# Redesigning a nanobody against a Streptomyces tail terminator

The target, a Streptomyces tail terminator: MSFLPDVVDGLARLLDEQDIGTYRPDGLYAEGETAITDTVMPEAPDRAIVLTAYPVQESATLTDTVLAVQVRTRAGPDPREAAALDDDVFAVLQSLGPRTFGSARVSLIYRFSAASLGTDANGRHERTSNYRVRAHRPHPRLE

The starting nanobody, numbered sequentially: DVQLQASGGGSVQAGGSLRLSCVASQNIDFGIEGGWYRQVPGSQRERVALIFYGGTEYAGSVEGRFTISRDNAKNSIYLQMNNLKPEDSAVYYCRALGDREYWGQGTQVTVSS

Predicted complex (target, then binder):
Amino acid sequence: MSFLPDVVDGLARLLDEQDIGTYRPDGLYAEGETAITDTVMPEAPDRAIVLTAYPVQESATLTDTVLAVQVRTRAGPDPREAAALDDDVFAVLQSLGPRTFGSARVSLIYRFSAASLGTDANGRHERTSNYRVRAHRPHPRLE
Amino acid sequence: DVQLQASGGGSVQAGGSLRLSCVASQNIDFGIEGGWYRQVPGSQRERVALIFYGGTEYAGSVEGRFTISRDNAKNSIYLQMNNLKPEDSAVYYCRALGDREYWGQGTQVTVSS
């Protein structure tokens, strides 16, 4: 089914609900917004939170799984802005307990790494934070 | 402990090409974040190219000339550098992010006019 997209969609909506940014999966972002996107770093606005899910551990016989979500944050030329945005995301996601996002049942989220990514071609600072996500992944051939 | 070994540097005339390699000593998923940075003495280390599960990104000064790639089977990333300019002369460092930040020891690239 849509396990990884459901996890990203759920986390993005949660960040939007907490006023960390604006999530418009099928729309456009205005200047001055903080864009929350799935996978693709937008050219604009300057402030962005990009969520990319990837698998870490999967079981052929169990629906328990470990995946990760990379959260890239970008802001302007002041590196403290991207760091603050990264911290805002951490405050929402770190130690998030049981939740259901569409077909995915997430039991625990925690950050396992973070670093600066330097600046992009336009001098905007970026950071990356990687979260481990323990979840229950439904599969047609498993119960 | 993970160690990154960068290689493939050397001297070349302007317009030439080089291919840098970075090999990890243990399994590391460069798809999380792999990259190449460069540093000229007296300057800060600058981002050259990144590779993620979501794609690749380049510094504006190298876009169209450099290509980052990944070979997970060999625990390696590469930087193909074409149409080299004297401004590209630097020590090039590979970087990976796993449980922490890992850096290679660097490989010197020298481009003469």

Nobody made or tested these binders; every structure and binding effect was computed.

## Step 1: p.Tyr53Trp

We began in the binder's CDR2, where Tyr53 rested against target Tyr54. With p.Tyr53Trp built in, the target was predicted to find an essentially unchanged partner. Tryptophan kept that contact, so the larger ring apparently added little. We kept tyrosine.

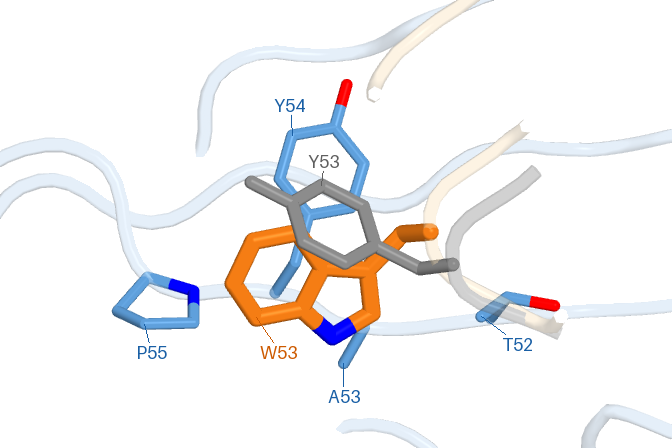
Here is p.Tyr53Trp near target Tyr54, with the old side chain gray, the new one orange and target residues blue. Throughout, dashed lines are the polar contacts of just the one model drawn; the description keeps to bonds found in a majority of the models.

## Step 2: p.Arg95Gly and p.Glu101Tyr

In CDR3, Arg95 hydrogen-bonded to the backbone of target Ser116, while Glu101 grazed target Ala115. One would have expected this variant to bind far more weakly than the working design. It could not be placed reliably, so we had no contacts to read and could blame neither swap alone.

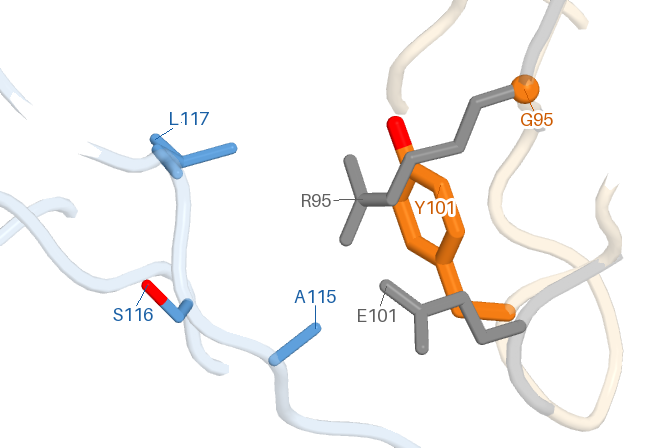
We see p.Arg95Gly and p.Glu101Tyr overlaid on the earlier pose, near target Ala115, Ser116 and Leu117.

## Step 3: p.Leu50Val and p.Asp99Tyr

Leu50, in CDR2, leaned on target Leu117; Asp99, in CDR3, brushed target Phe112 and Ser113. Owing to this pair, the modelled complex weakened sharply. Again no trustworthy arrangement emerged, leaving the cause open.

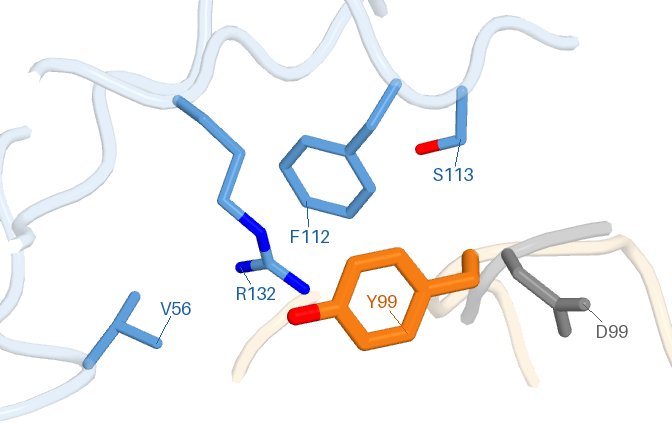
This overlay on the earlier pose shows p.Asp99Tyr near target Phe112 and Ser113.

## Step 4: p.Tyr53Phe and p.Leu97Glu

Tyr53 still met target Tyr54, and CDR3's Leu97 lay against target Ser113 and Ala115. Predicted binding after these swaps: greatly reduced. The binder's placement was uncertain. A carboxylate might have been costly against those small, uncharged residues, but the pair could not establish that.

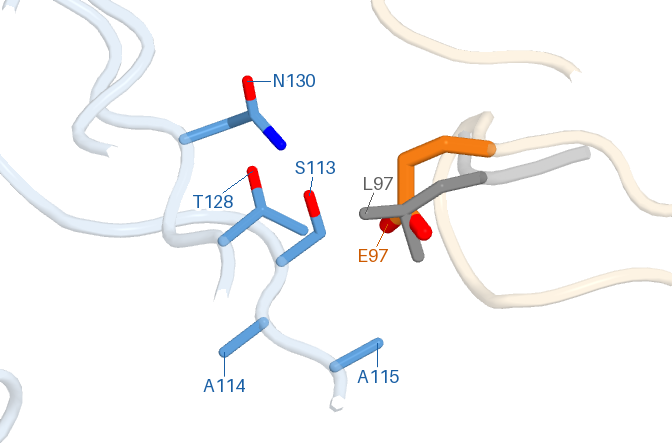
Here p.Leu97Glu is overlaid on the earlier pose, beside target Ser113 and Ala115.

## Step 5: p.Phe52Leu

Phe52, in CDR2, pressed against target Arg72. The p.Phe52Leu variant showed improved predicted binding and became the working design. Leucine touched the same arginine, so the contacts did not explain the gain; perhaps its smaller shape fitted more comfortably.

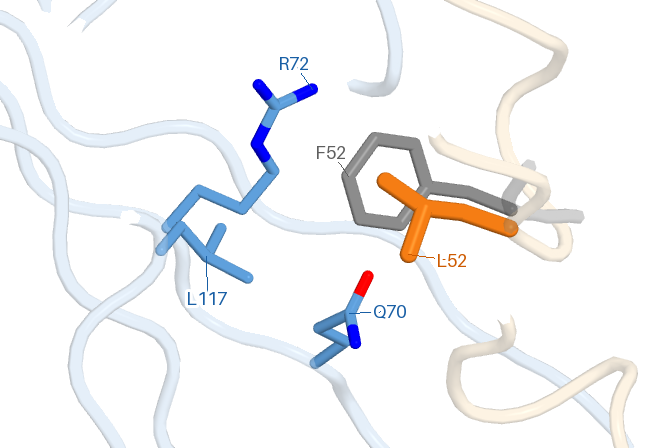
We see p.Phe52Leu among target Gln70, Arg72 and Leu117.

## Step 6: p.Leu50Asn

We returned to Leu50 and its contact with target Leu117. With asparagine there, the target was predicted to find much the same partner. Asn50 only skimmed Leu117, but the binder's framework Arg47 now lay against it, possibly compensating. Leucine stayed.

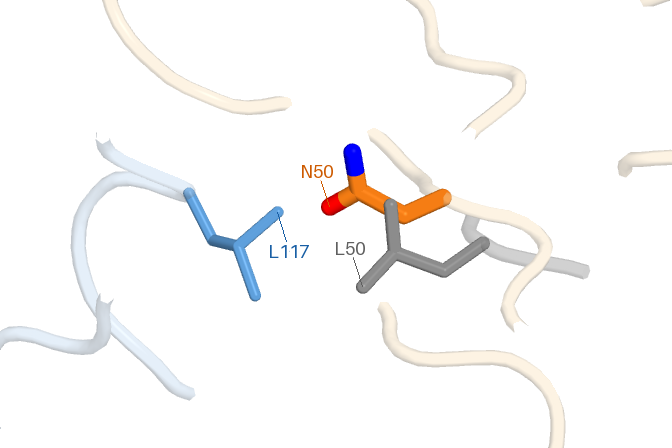
Here is p.Leu50Asn beside target Leu117.

## Step 7: p.Ile32Gln and p.Leu97Arg

CDR1's Ile32 touched target Tyr54 and made a backbone hydrogen bond to target Gln70; Leu97 met target Ser113 and Ala115. One would have expected this variant to bind about as tightly as the working design.

Gln32 kept the backbone bond, traded Tyr54 for target Phe112 and Asn130, and hydrogen-bonded to Ser113. Arg97 lay against Ser113 and bonded to target Ala114's backbone. Burying polar groups costs hydration, which may have offset the new bonds. We kept neither swap.

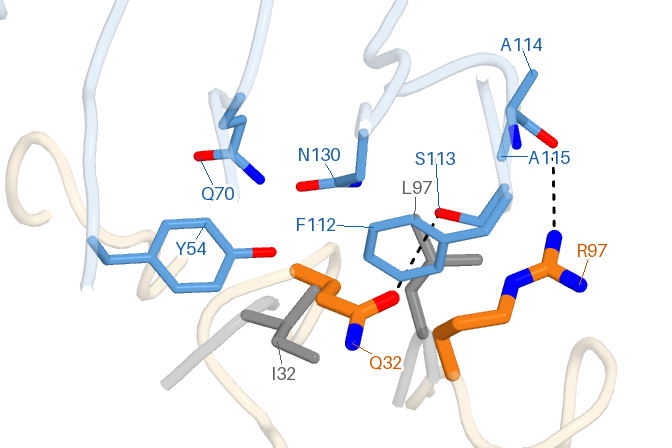
We see p.Ile32Gln and p.Leu97Arg near target Gln70, Phe112, Ser113 and Ala114.

## Step 8: p.Leu97Asp

This time Leu97, against target Ser113 and Ala115, changed alone. Owing to p.Leu97Asp, the modelled complex weakened drastically, with no dependable placement. Since the glutamate variant had also suffered while the arginine variant held up, negative charge looked the likely problem.

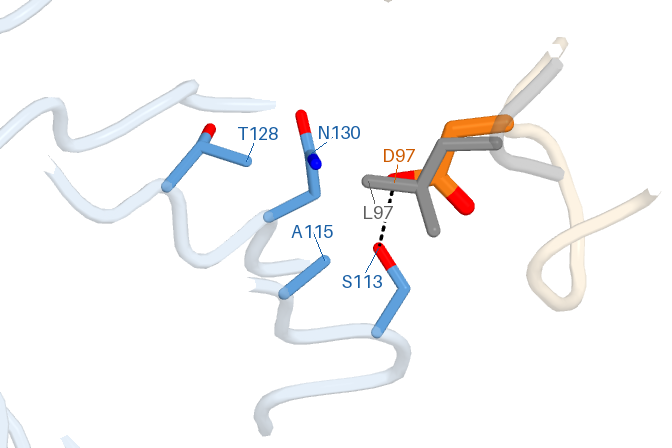
This overlay on the earlier pose shows p.Leu97Asp near target Ser113 and Ala115.

## Step 9: p.Gly31Gln and p.Glu33Ile

In CDR1, Gly31 had no lasting target contact, and Glu33 lay against target Leu117. Predicted binding after these swaps: improved, so both entered the working design.

Gln31 still had no steady partner, while Ile33 touched Leu117 and target Thr128. The binder's framework Tyr37 gained a hydrogen bond to Leu117's backbone, though Leu50 lost touch with that residue. Hydrocarbon plausibly suited the target's leucine better than an acid did, but neither swap was tried alone.

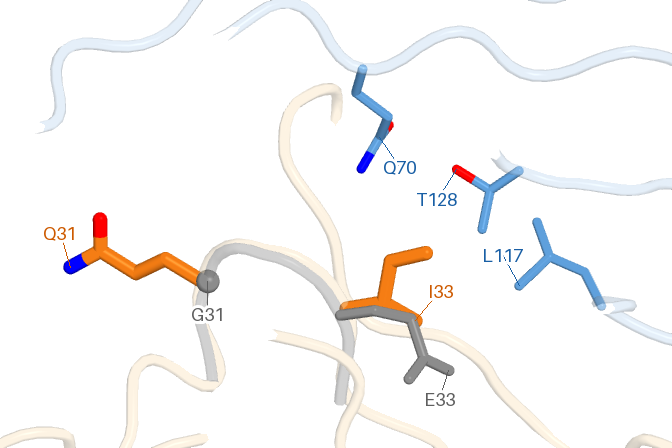
Here are p.Gly31Gln and p.Glu33Ile near target Gln70, Leu117 and Thr128.

## Step 10: p.Tyr53His and p.Arg95Tyr

Tyr53 rested on target Tyr54, and Arg95 bonded to target Ser116's backbone. This variant showed roughly unchanged predicted binding. His53 preserved the ring contact, while Tyr95 lost the bond and merely brushed target residues 115 to 117. That bond seemed dispensable here, perhaps offset by binder Glu101 settling against target Ala115. The working design stood.

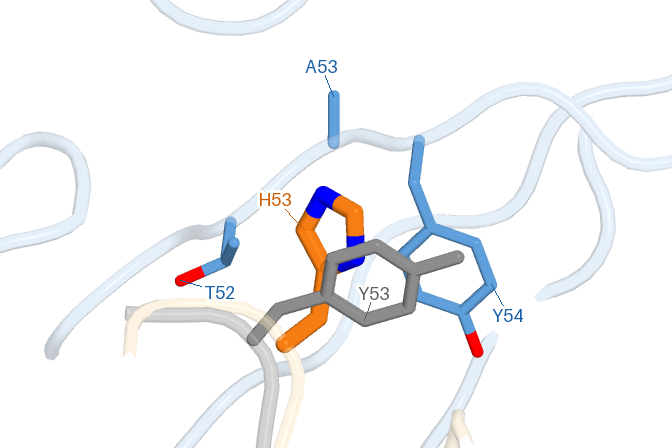
We see p.Tyr53His beside target Thr52, Ala53 and Tyr54.

## Step 11: p.Glu57Asp and p.Leu97Asn

CDR2's Glu57 formed a salt bridge with target Arg72 but sat near the target's similarly charged Glu126. Leu97 touched target Ala115. With both swaps built in, the target was predicted to find a tighter partner, and we carried them forward.

Asp57 kept both charge interactions, and Asn97 only grazed Ala115. Elsewhere, binder Gln31 gained a backbone bond to target Gln70, Ile32 shifted from target Tyr54 to Phe112, and Leu50 regained target Leu117. That resettling may have helped, though we could credit neither swap individually. Asparagine, nearly aspartate's shape but neutral, strengthened the charge explanation for step 8.

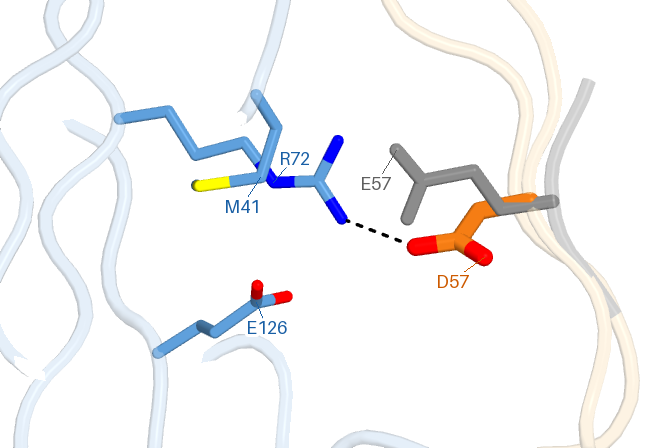
Here is p.Glu57Asp near target Met41, Arg72 and Glu126.

## Step 12: p.Leu50Met and p.Leu52Tyr

Leu50 touched target Leu117, and Leu52 now nestled among target Gln70, Arg72 and Leu117. One would have expected this variant to bind far more weakly than the working design.

Met50 hardly reached Leu117. Tyr52 hydrogen-bonded to Arg72 but lost its other partners, and binder Gln31 and Tyr53 lost their backbone bonds to Gln70. Given step 5, a ring at 52 may have been too bulky, although methionine could have contributed.

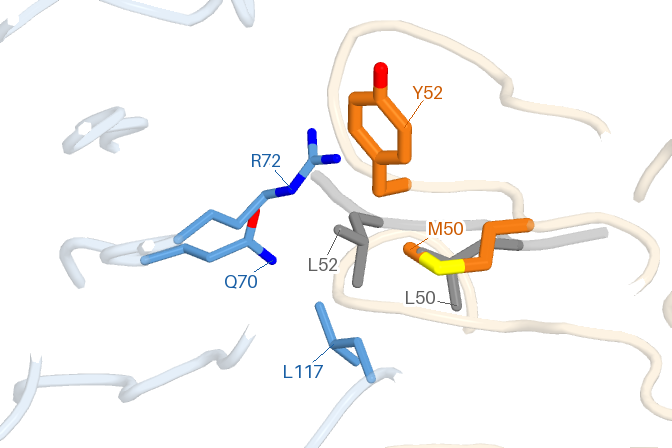
We see p.Leu50Met and p.Leu52Tyr near target Gln70, Arg72 and Leu117.

## Step 13: p.Leu50His

Leu50, against target Leu117, next changed alone. Owing to p.Leu50His, the modelled complex weakened. Histidine kept that contact, leaving no obvious explanation. Asparagine had been tolerated earlier, so the ring's shape seemed a likelier cause than polarity alone.

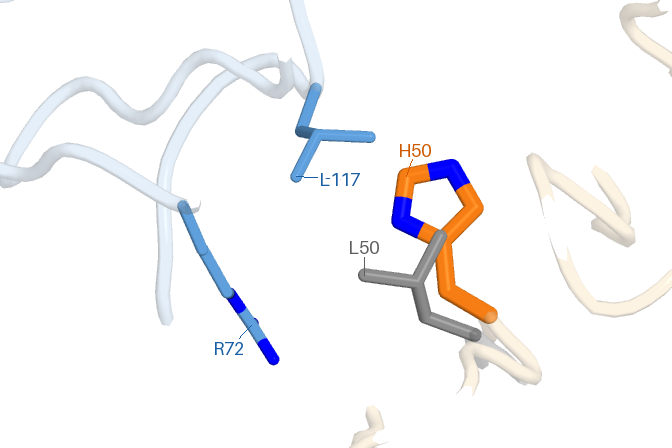
Here is p.Leu50His near target Arg72 and Leu117.

## Step 14: p.Ile32Leu and p.Leu52Ile

Ile32 touched target Phe112 and backbone-bonded to target Gln70; Leu52 met target Gln70, Arg72 and Leu117. Predicted binding after exchanging these isomers: reduced. Leu32 kept its contacts and added target Asn130, but Ile52 lost Leu117, and binder Tyr53 left target Thr52. Branching nearer the backbone may have fitted poorly at 52, though the swaps were never separated.

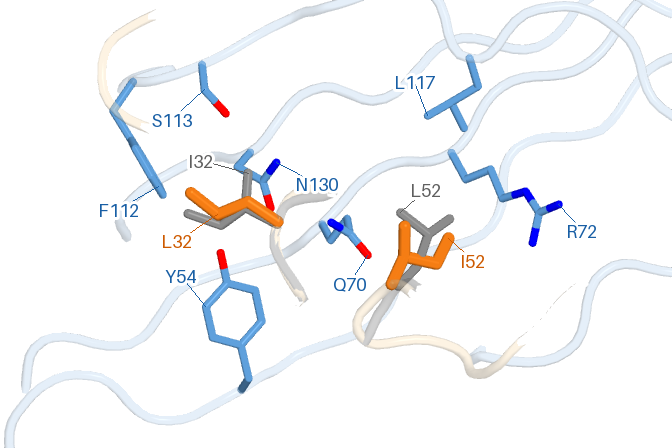
We see p.Ile32Leu and p.Leu52Ile near target Gln70, Arg72, Phe112 and Leu117.

## Step 15: p.Tyr53Trp and p.Gly54Leu

Tyr53 now touched target Thr52, Tyr54 and Gln70, also backbone-bonding to the last. Its CDR2 neighbour Gly54 skimmed target Thr39, Thr52 and Gln70. This variant showed greatly reduced predicted binding.

Trp53 retained only Tyr54. Leu54 pressed against Thr39 and Thr52, while binder Leu52 lost target Gln70 and Leu117. Tryptophan had been harmless in step 1, so crowding at 54 was suspect, though the surroundings had since changed.

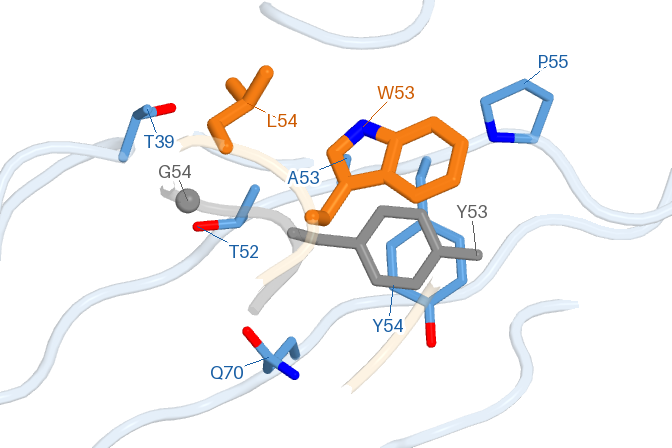
Here are p.Tyr53Trp and p.Gly54Leu near target Thr39, Thr52, Tyr54 and Gln70.

## Step 16: p.Leu50Gly and p.Gly54Ser

Leu50 rested on target Leu117, and Gly54 lightly met target Thr39, Thr52 and Gln70. With these swaps built in, the target was predicted to find a looser partner. Ser54 hydrogen-bonded to target Arg72, but Gly50 made no steady contact, and binder Ile33 also lost Leu117. Uncovering that leucine may have outweighed the new bond.

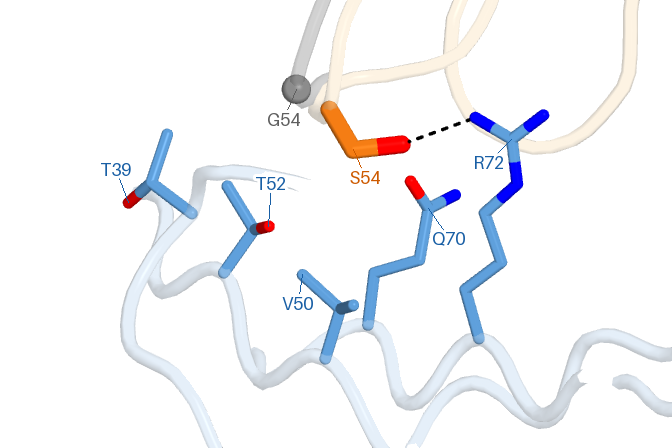
We see p.Gly54Ser near target Thr39, Thr52, Gln70 and Arg72.

## What this target wanted

The best design came from step 11 and carried p.Gly31Gln, p.Glu33Ile, p.Phe52Leu, p.Glu57Asp and p.Leu97Asn. Its interface was confidently modelled, and its predicted binding was far better than the starting nanobody's.

Its sequence: DVQLQASGGGSVQAGGSLRLSCVASQNIDFQIIGGWYRQVPGSQRERVALILYGGTDYAGSVEGRFTISRDNAKNSIYLQMNNLKPEDSAVYYCRANGDREYWGQGTQVTVSS

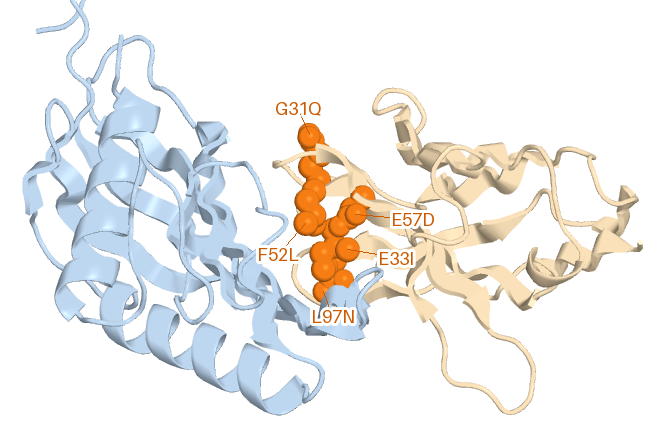
The whole final complex shows the target in pale blue, the binder in pale orange and the changed side chains as orange spheres.

The predictions favored aliphatic side chains around target Leu117: binder Ile33, Leu50 and especially Leu52, the only isolated improvement. Binder Ile32 met target Phe112, and position 53 suited a ring against target Tyr54.

Polar contacts framed that patch. The backbones of binder residues 31, 32 and 53 bonded to target Gln70, while binder Tyr37, Arg47 and Arg95 bonded to the target backbone along residues 116 to 119. Binder Arg47 paired with target Glu126, and binder Asp57 with target Arg72.

The predictions argued against acids at binder position 97, where neutral asparagine served, and against histidine at 50. More tentatively, they disfavored rings or isoleucine at 52, glycine at 50 and replacing Gly54. Throughout, an extra hydrogen bond was no guarantee of tighter predicted binding.